Antibody Fv variants against chromobox protein like protein 5

The Fv covers a surface formed by the target's charged N-terminal segment, a face of strands with exposed hydrophobic side chains, and an acidic loop between two of those strands. The target is chromobox protein like protein 5 from Attini, possibly a single domain of it.

Target sequence: MKDDSRIQGFKRELEADKILGSADDNGKLMYLMQWKGTDAVDMVSASEANAKCPQIVIRFYEERITWKRAKVKP

Starting Fv: VH: QVHLEESGGGLVKPGGSLRLSCVASGFSLSGYHASWIRQAPGKGLEWLSYIISSGLMSSNADSMKGRFTISRDNARSSLYLQVHSLRVEDTAVYYCARVDYDSDASTLLAVHWGQGTLVTVSS VL: QSALTQPPSASGTPGQRVTISCSGSSSNIESNSVHWYQQLPGTAPKLLIYSNNNRPSGVPDRFSGSRSGTSASLAISGLRSEDEADYYCAARIPDSLMWVFGTGTKVTVL

The predicted pose of the binder on its target:
């Protein structure tokens, strides 16, 4: 067993799986990232995630869209 | 020399509140995720809450229904569990645990545990 | 999220092989790593097996683990009196920060 808590975020060089949540760190938007092939979770910046794994970011927001029933207009 | 020491337990009446503390020594707490786990007398283990190393995100077991709040103060090498609206069934030993990442198995593990602090909820 | 199901007890005589099952839902055990903890009387739990079948340093090789489908299993070969303890499995809740323990199994050495 080898504890390696030094490597976090995109430095792991792993494929992003899913964003589990978001938080504000003194005005900086951060995502809690889950990685494929591992149980690891880390905070990553939104700017880095938006650049490196935009489809993961898009999916996160799609899951959180509130759909309102639109009235059909003639 | 990894050491975790819980404190803040004791006797409390139903409806009361406590703040449990866990002081870390022998390592830098800021590098690790952490959890609180409890065990009622004669019962099994229950995972209560999880907080990431930065403290920016945390989660509680659904069974806590917002009554427990985990937090950390990395500058003080401390973890906390705020417990509210205590019930008799919350009587338990409460453990804090350091969550390690094992790169060989690509998994998170609760490897290092404190000795626990007893919370007794009784009229 | 429900606890993982374990038999409440298991027993054997010294030298026998004892197995403990850990049954979960399709989403936790089937898709995630399972860990096992040993709790000796009056002590905090100790990691025994991690990521289904790995032993930490200091754990004897008579302890082994496996996972198949929605179940995991811990085996104790060559049962010894010092193995009398409570044993818990644990698995991650998918897409969550949280983990769940099994209900626990008391192993008795006869």
């Amino acid at each position: 067993m080898k504890d390696d808590s030094r490597i976090q975020g995109f430095k792991r060089e792993l494929e992003a799986d899913k964003i589990l949540g978001s938080a504000d760190d003194n005005g900086k938007l951060m995502y809690l990232m889950q990685w494929k092939g591992t149980d690891a979770v880390d905070m990553v910046s939104a700017s880095e995630a938006n650049a490196k794994c935009p489809q993961i970011v898009i999916r996160f927001y799609e899951e959180r869209i509130t759909w309102k029933r639109a009235k059909v207009k003639p | 020399q990894v050491h975790l020491e819980e404190s803040g337990g004791g006797l409390v009446k139903p409806g009361g509140s406590l703040r449990l503390s866990c002081v870390a020594s022998g390592f830098s707490l800021s590098g690790y995720h952490a959890s609180w786990i409890r065990q009622a007398p004669g019962k099994g283990l229950e995972w209560l809450s999880y907080i990431i190393s930065s403290g920016l995100m945390s989660s509680n077991a659904d069974s806590m229904k917002g009554r427990f709040t985990i937090s950390r103060d990395n500058a003080r090498s401390s973890l906390y569990l705020q417990v509210h609206s205590l019930r008799v069934e919350d009587t338990a030993v409460y453990y804090c645990a350091r969550v390690d990442y094992d790169s060989d198995a690509s998994t998170l593990l609760a490897v290092h545990w404190g000795q626990g602090t007893l919370v007794t909820v009784s009229s | 999220q429900s606890a993982l199901t374990q038999p409440p007890s298991a027993s054997g005589t010294p030298g026998q092989r004892v197995t403990i099952s850990c049954s979960g839902s399709s989403s936790n055990i089937e898709s995630n790593s399972v860990h096992w903890y040993q709790q000796l009387p009056g002590t905090a739990p100790k990691l025994l097996i991690y990521s289904n079948n790995n032993r930490p340093s200091g754990v004897p090789d008579r302890f082994s683990g496996s996972r198949s489908g929605t179940s995991a299993s811990l085996a104790i070969s060559g049962l010894r009196s010092e193995d009398e303890a409570d044993y818990y499995c644990a698995a991650r809740i998918p897409d969550s920060l949280m983990w769940v323990f099994g209900t626990g199994t008391k192993v008795t050495v006869l």

All structures and changes in binding described here come from prediction, not measurement. Residues are numbered sequentially along each chain, not by an antibody scheme. Each variant is built on and compared with the template, the best design so far, which at first is the starting Fv.

The first variant combines heavy L56M, heavy A105G and light I93P. Heavy L56, in CDR-H2, rests against target D25 and M43, while the other two residues make no lasting contact. The variant ranks far worse, and the complex can no longer be modelled with confidence. Glycine loosens a backbone and proline restricts it, so altered CDR3 loop shapes could be responsible, as could the loss of the leucine.

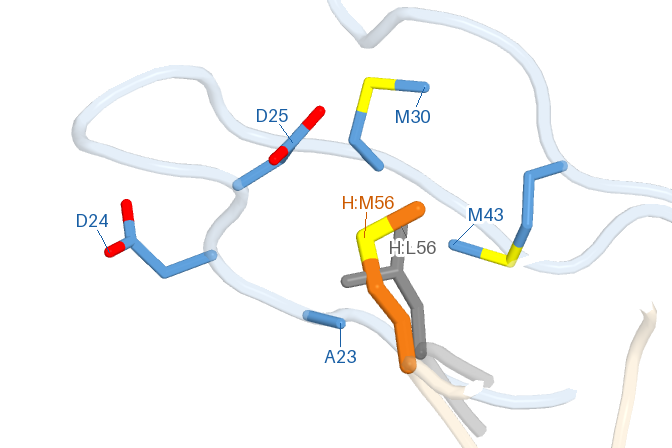
Heavy L56M near target A23, D24, D25, M30 and M43, with the old side chain gray, the new one orange and target residues blue. Here and below, any dashes link polar atoms that lie close in one sampled model; the text counts only contacts that most of the models share.

Heavy D104V, light D95E and light L97M come next. Heavy D104 only grazes target K2. In CDR-L3, light D95 forms a salt bridge with target K18 and a hydrogen bond with Q34, despite lying near the acidic D17, and light L97 packs against target L32 and V41. The combination underperforms badly in silico, with no reliable placement on the target. Both light substitutions preserve chemical character but lengthen the side chain, which may matter at a close fit, though neither is tested alone.

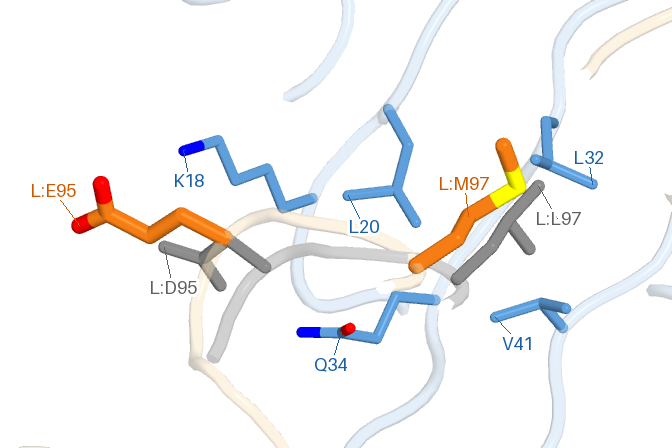
Light D95E and L97M with target K18, L20, L32, Q34 and V41.

Light R92S is a single substitution in CDR-L3. The arginine hydrogen-bonds to target Q34 and to the backbone of D39, and also lies against D39. With serine, the design ranks far worse and its binding mode becomes uncertain. Serine is too short to span the same gap and has no positive charge to offer the acidic loop, so the arginine appears to be an anchor.

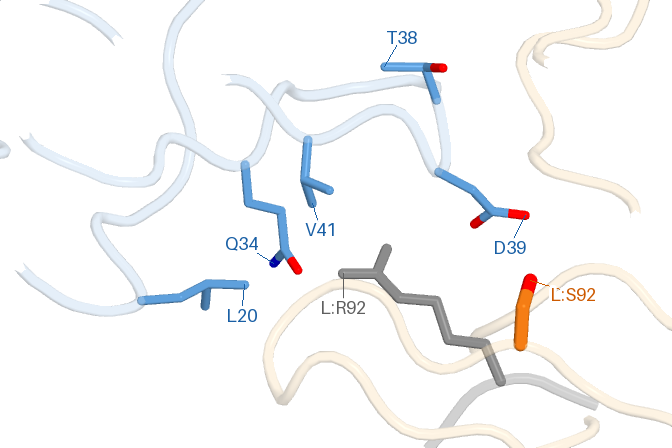
Light R92S overlaid on the template's pose, with target L20, Q34, T38, D39 and V41.

Another variant pairs heavy Y50E with heavy V111W. Heavy Y50 brushes target V41, and heavy V111 packs against target M1. The pair ranks far below the template and yields no dependable complex. A charge beside a hydrophobic target residue could be costly, and so could a large ring in a space that holds valine.

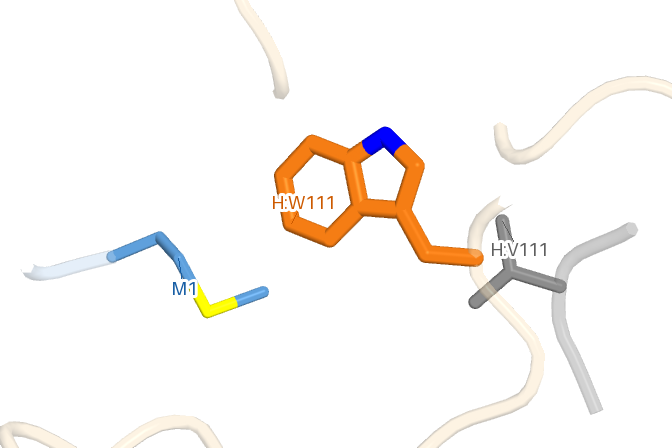
Heavy V111W beside target M1.

Heavy G31E and Y101Q are tried with light L97W. Heavy G31 lies at the edge of target S5 and Q8. Heavy Y101, in CDR-H3, pairs its backbone with target D4, hydrogen-bonds to T38 and packs against A40, while light L97 covers target L32 and V41. This variant underperforms in silico. The glutamate only skims target S5, the glutamine keeps the D4 and A40 contacts but trades T38 for R12, and the tryptophan additionally reaches target L20. These contacts do not clearly explain the decline.

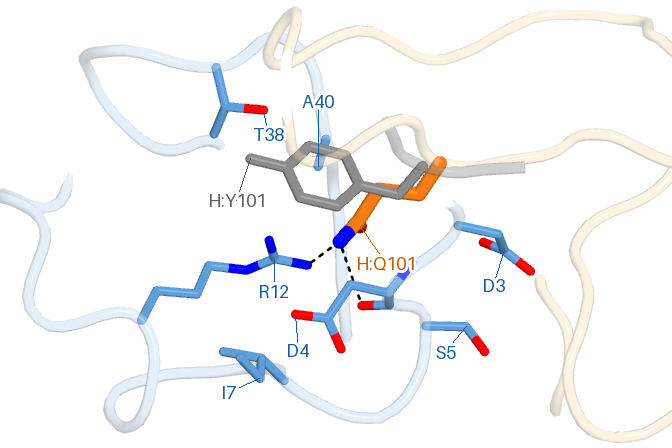
Heavy Y101Q among target D3, D4, S5, I7, R12, T38 and A40.

Heavy S54A accompanies light L97F. The serine has a marginal contact with target M43, and the leucine sits on target L32 and V41. The result ranks far worse, without a trustworthy model of the bound state. Bulk at light 97 is an incomplete explanation, since the larger tryptophan still allowed a modelled interface. Ring shape or the missing serine hydroxyl may contribute.

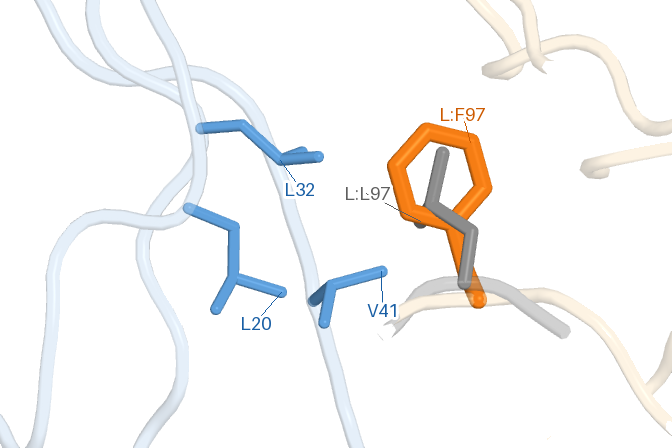
Light L97F with target L20, L32 and V41.

Heavy G31D and D104S change two peripheral residues, the glycine near target S5 and Q8 and the aspartate near target K2. The variant outperforms the template in silico and replaces it. Heavy D31 now lies against target R6, heavy S104 lightly touches target M1 and K2, and heavy S103 gains a hydrogen bond to the K2 backbone. An acid beside arginine is a plausible benefit, although the earlier glutamate did not make this contact. Removing a negative charge from CDR-H3 may also help near so many target acids.

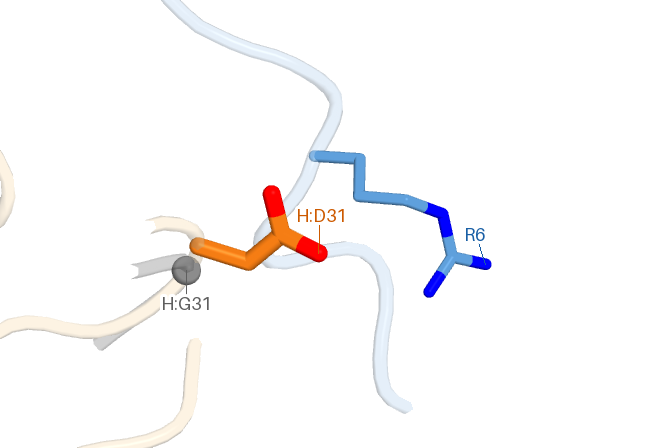
Heavy G31D beside target R6.

On this template, heavy D31V is combined with light R92Y. The aspartate contacts target R6, and the arginine bonds to target Q34 and the D39 backbone. The design ranks far worse, and where it would sit is unclear. Each substitution removes a charge that complements the nearby target surface. The result agrees with light R92S, but does not separate the two changes.

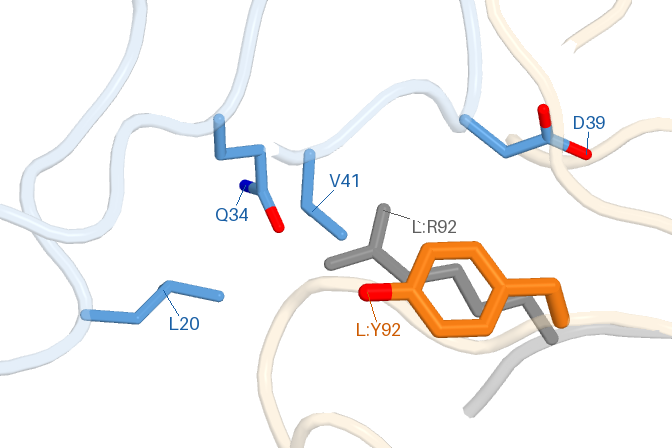
Light R92Y superimposed on the template's pose, with target L20, Q34, D39 and V41.

Heavy Y101R, light Y50R and light R92D are made together. Heavy Y101 bonds to target D4 and S5 through its backbone and packs against D4, R12 and A40. Light Y50, a framework residue, packs against target M1 and bonds to its backbone, while light R92 holds target Q34 and D39. In silico the variant underperforms by a wide margin, and no convincing complex emerges. Repulsion is a possible cause, because the substitutions would put arginine near target R12 and aspartate near target D39.

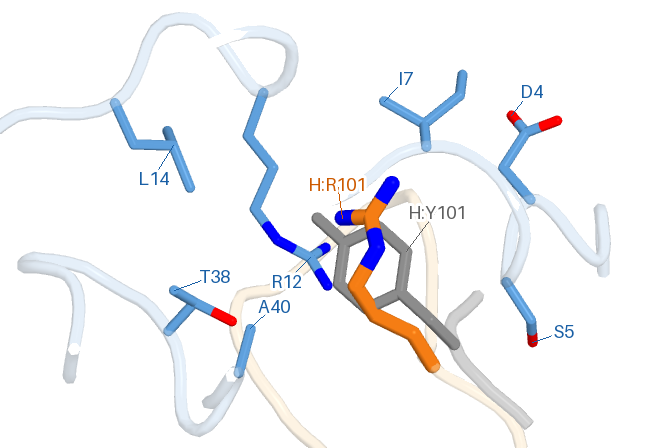
Heavy Y101R overlaid on the template's pose, with target D4, S5, I7, R12, L14, T38 and A40.

Heavy D100N alters one CDR-H3 residue, an aspartate that presses against target D3, itself negatively charged. This variant ranks better and becomes the template. Asparagine keeps the packing against D3 with nearly the same shape and no charge, so relief of repulsion is the likely reason. Elsewhere, heavy S53 and the backbone of heavy D31 gain hydrogen bonds to target Q8, while heavy L108 loses its backbone bond to target D39.

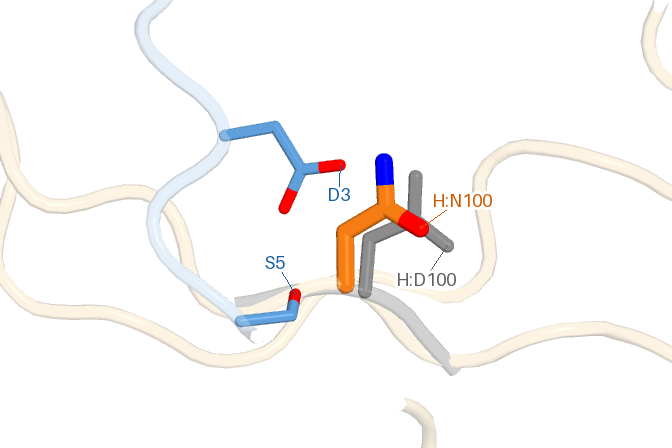
Heavy D100N with target D3 and S5.

Heavy I52V is joined by light P94R and S96T. The isoleucine packs against target L32 and M43, the proline has no consistent contact, and the serine just reaches target L20. Together they outperform the template in silico, and all three are carried forward. Light R94 forms a salt bridge with target D17, lies along Q34 and hydrogen-bonds to the backbone of W35 and T38. Heavy V52 retains only target M43, and light T96 stays peripheral. The arginine is an attractive explanation, since it could offset the repulsion between light D95 and target D17, but its effect is not isolated.

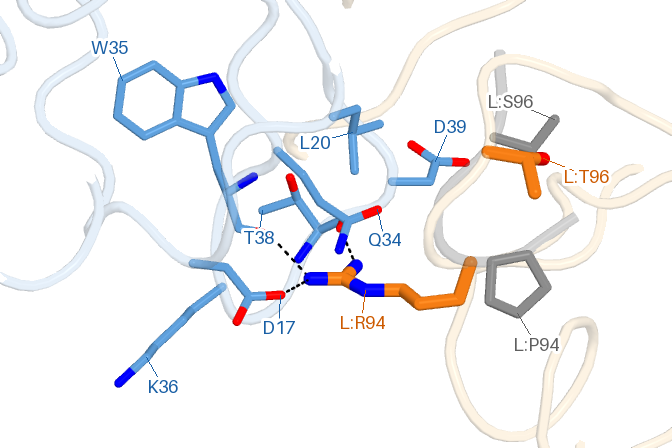
Light P94R and S96T with target D17, L20, Q34, W35, K36, T38 and D39.

The next variant carries heavy D31G, S104E and S106G. In the template, heavy D31 has a salt bridge with target R6, heavy S104 grazes target M1 and K2, and heavy S106 packs against target T38. The variant ranks worse. The glycines make only backbone bonds, heavy G31 to target Q8 and heavy G106 to target D39, and the glutamate finds no stable partner. Heavy S103 also loses its backbone pairing with target K2. Giving up the salt bridge and returning an acid to heavy 104 may undo the earlier gain at these positions.

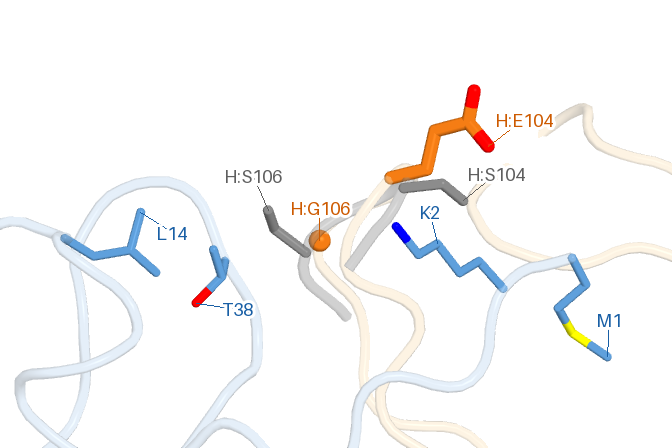
Heavy S106G and S104E with target M1, K2, L14 and T38.

Heavy M57I, L108S and A110K span two loops. Heavy M57 lies across target G21, A23, L32 and M43, heavy L108 packs against target A40 and bonds through its backbone to D39, and heavy A110 has no regular partner. This set underperforms severely in silico. The isoleucine keeps the methionine's contacts and adds target S22, but the serine disengages and the lysine only brushes target D3. Heavy Y32 also loses target D3 and S5. The pattern points more to disruption around CDR-H3 than to the isoleucine.

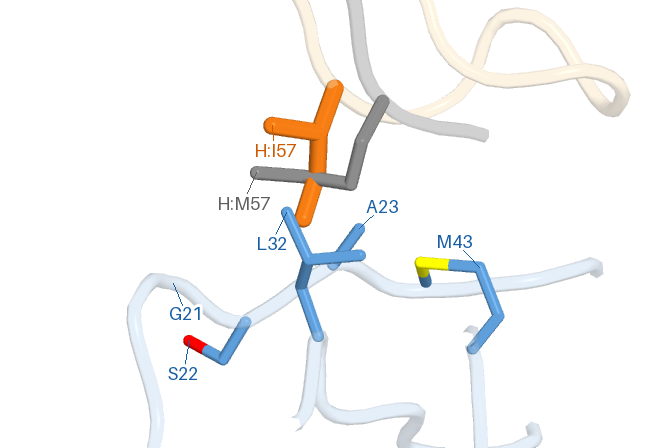
Heavy M57I against target G21, S22, A23, L32 and M43.

Heavy L56Y, M57Y and Y101Q replace residues on two parts of the interface. Heavy L56 and M57 together cover target G21, A23, D25, M30, L32 and M43, while heavy Y101 engages target D4, S5, R12 and A40. The design ranks far worse. The Fv shifts on the target, leaving the new tyrosines at target L20, G21 and S22 and the glutamine scarcely in contact with D3. The salt bridge from heavy D31 to target R6 disappears. Glutamine at heavy 101 kept its backbone pairing in an earlier variant, so the two rings may be what displaces the Fv from the hydrophobic patch.

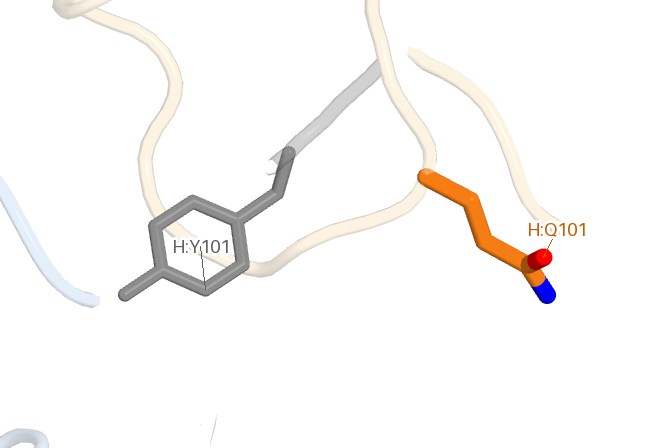
Heavy Y101Q, with the template laid onto the variant's pose and no target residue near enough to draw.

Heavy L108W enlarges the residue that packs against target A40 and bonds through its backbone to D39. On its own, it ranks worse. The tryptophan reaches target S5, Q8, A40 and V41, and hydrogen-bonds to D42 and the V41 backbone. However, heavy N100 loses target D3, light H35 loses target D39, and light P56 loses target M1. The ring seems to gain its contacts at the expense of the surrounding fit.

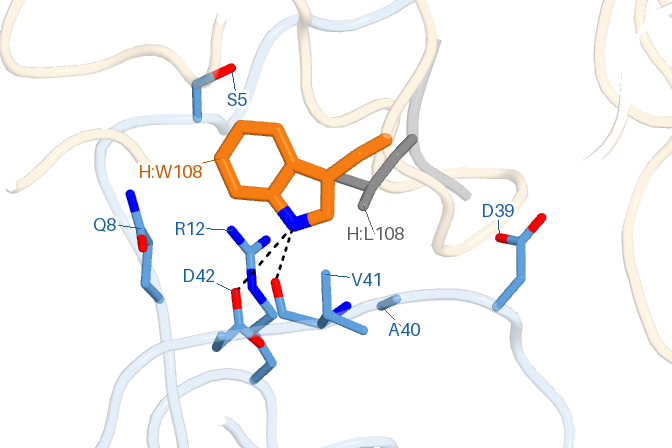
Heavy L108W among target S5, Q8, R12, D39, A40, V41 and D42.

The best design overall carries heavy G31D, I52V, D100N and D104S with light P94R and S96T. It ranks far better than the starting Fv, and its interface is predicted with confidence.

Final Fv: VH: QVHLEESGGGLVKPGGSLRLSCVASGFSLSDYHASWIRQAPGKGLEWLSYIVSSGLMSSNADSMKGRFTISRDNARSSLYLQVHSLRVEDTAVYYCARVNYDSSASTLLAVHWGQGTLVTVSS VL: QSALTQPPSASGTPGQRVTISCSGSSSNIESNSVHWYQQLPGTAPKLLIYSNNNRPSGVPDRFSGSRSGTSASLAISGLRSEDEADYYCAARIRDTLMWVFGTGTKVTVL

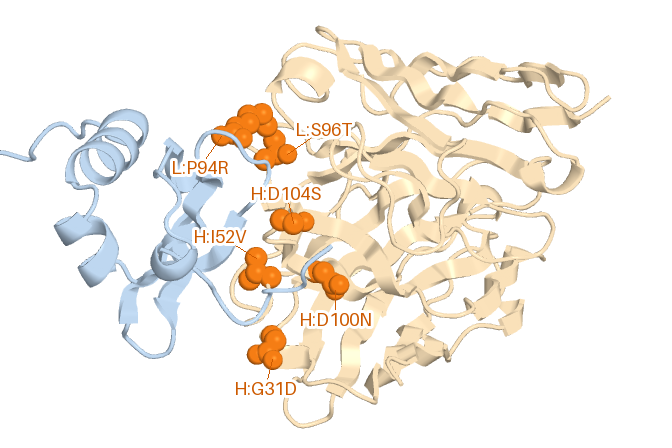
The final complex, with the target pale blue, the Fv pale orange and side chains that differ from the start shown as orange spheres.

Against this target, the predictions favor close charge matching around a snug hydrophobic fit. At the target's N-terminal segment, they favor neutral asparagine at heavy 100 beside D3, which already pairs with heavy R98, and aspartate at heavy 31 facing R6. Heavy Y101 and S103 pair with the backbone of this segment, heavy Y32 bonds to target D3, and light Y50 covers target M1. Around target D17, K18, Q34 and D39, the favored arrangement is arginine at light 92 and 94 with aspartate at light 95. Aliphatic side chains at heavy 52, 56 and 57 and light 97 suit the patch formed by target M30, L32 and M43, and leucine suits heavy 108 at target A40.

The predictions disfavor shortening light R92 to serine, placing an acid against target D3 and enlarging heavy L108 to tryptophan, each of which rests on a single substitution. Aromatic rings on the hydrophobic patch and replacements for heavy Y101 also look unfavorable, though that evidence comes only from combined substitutions.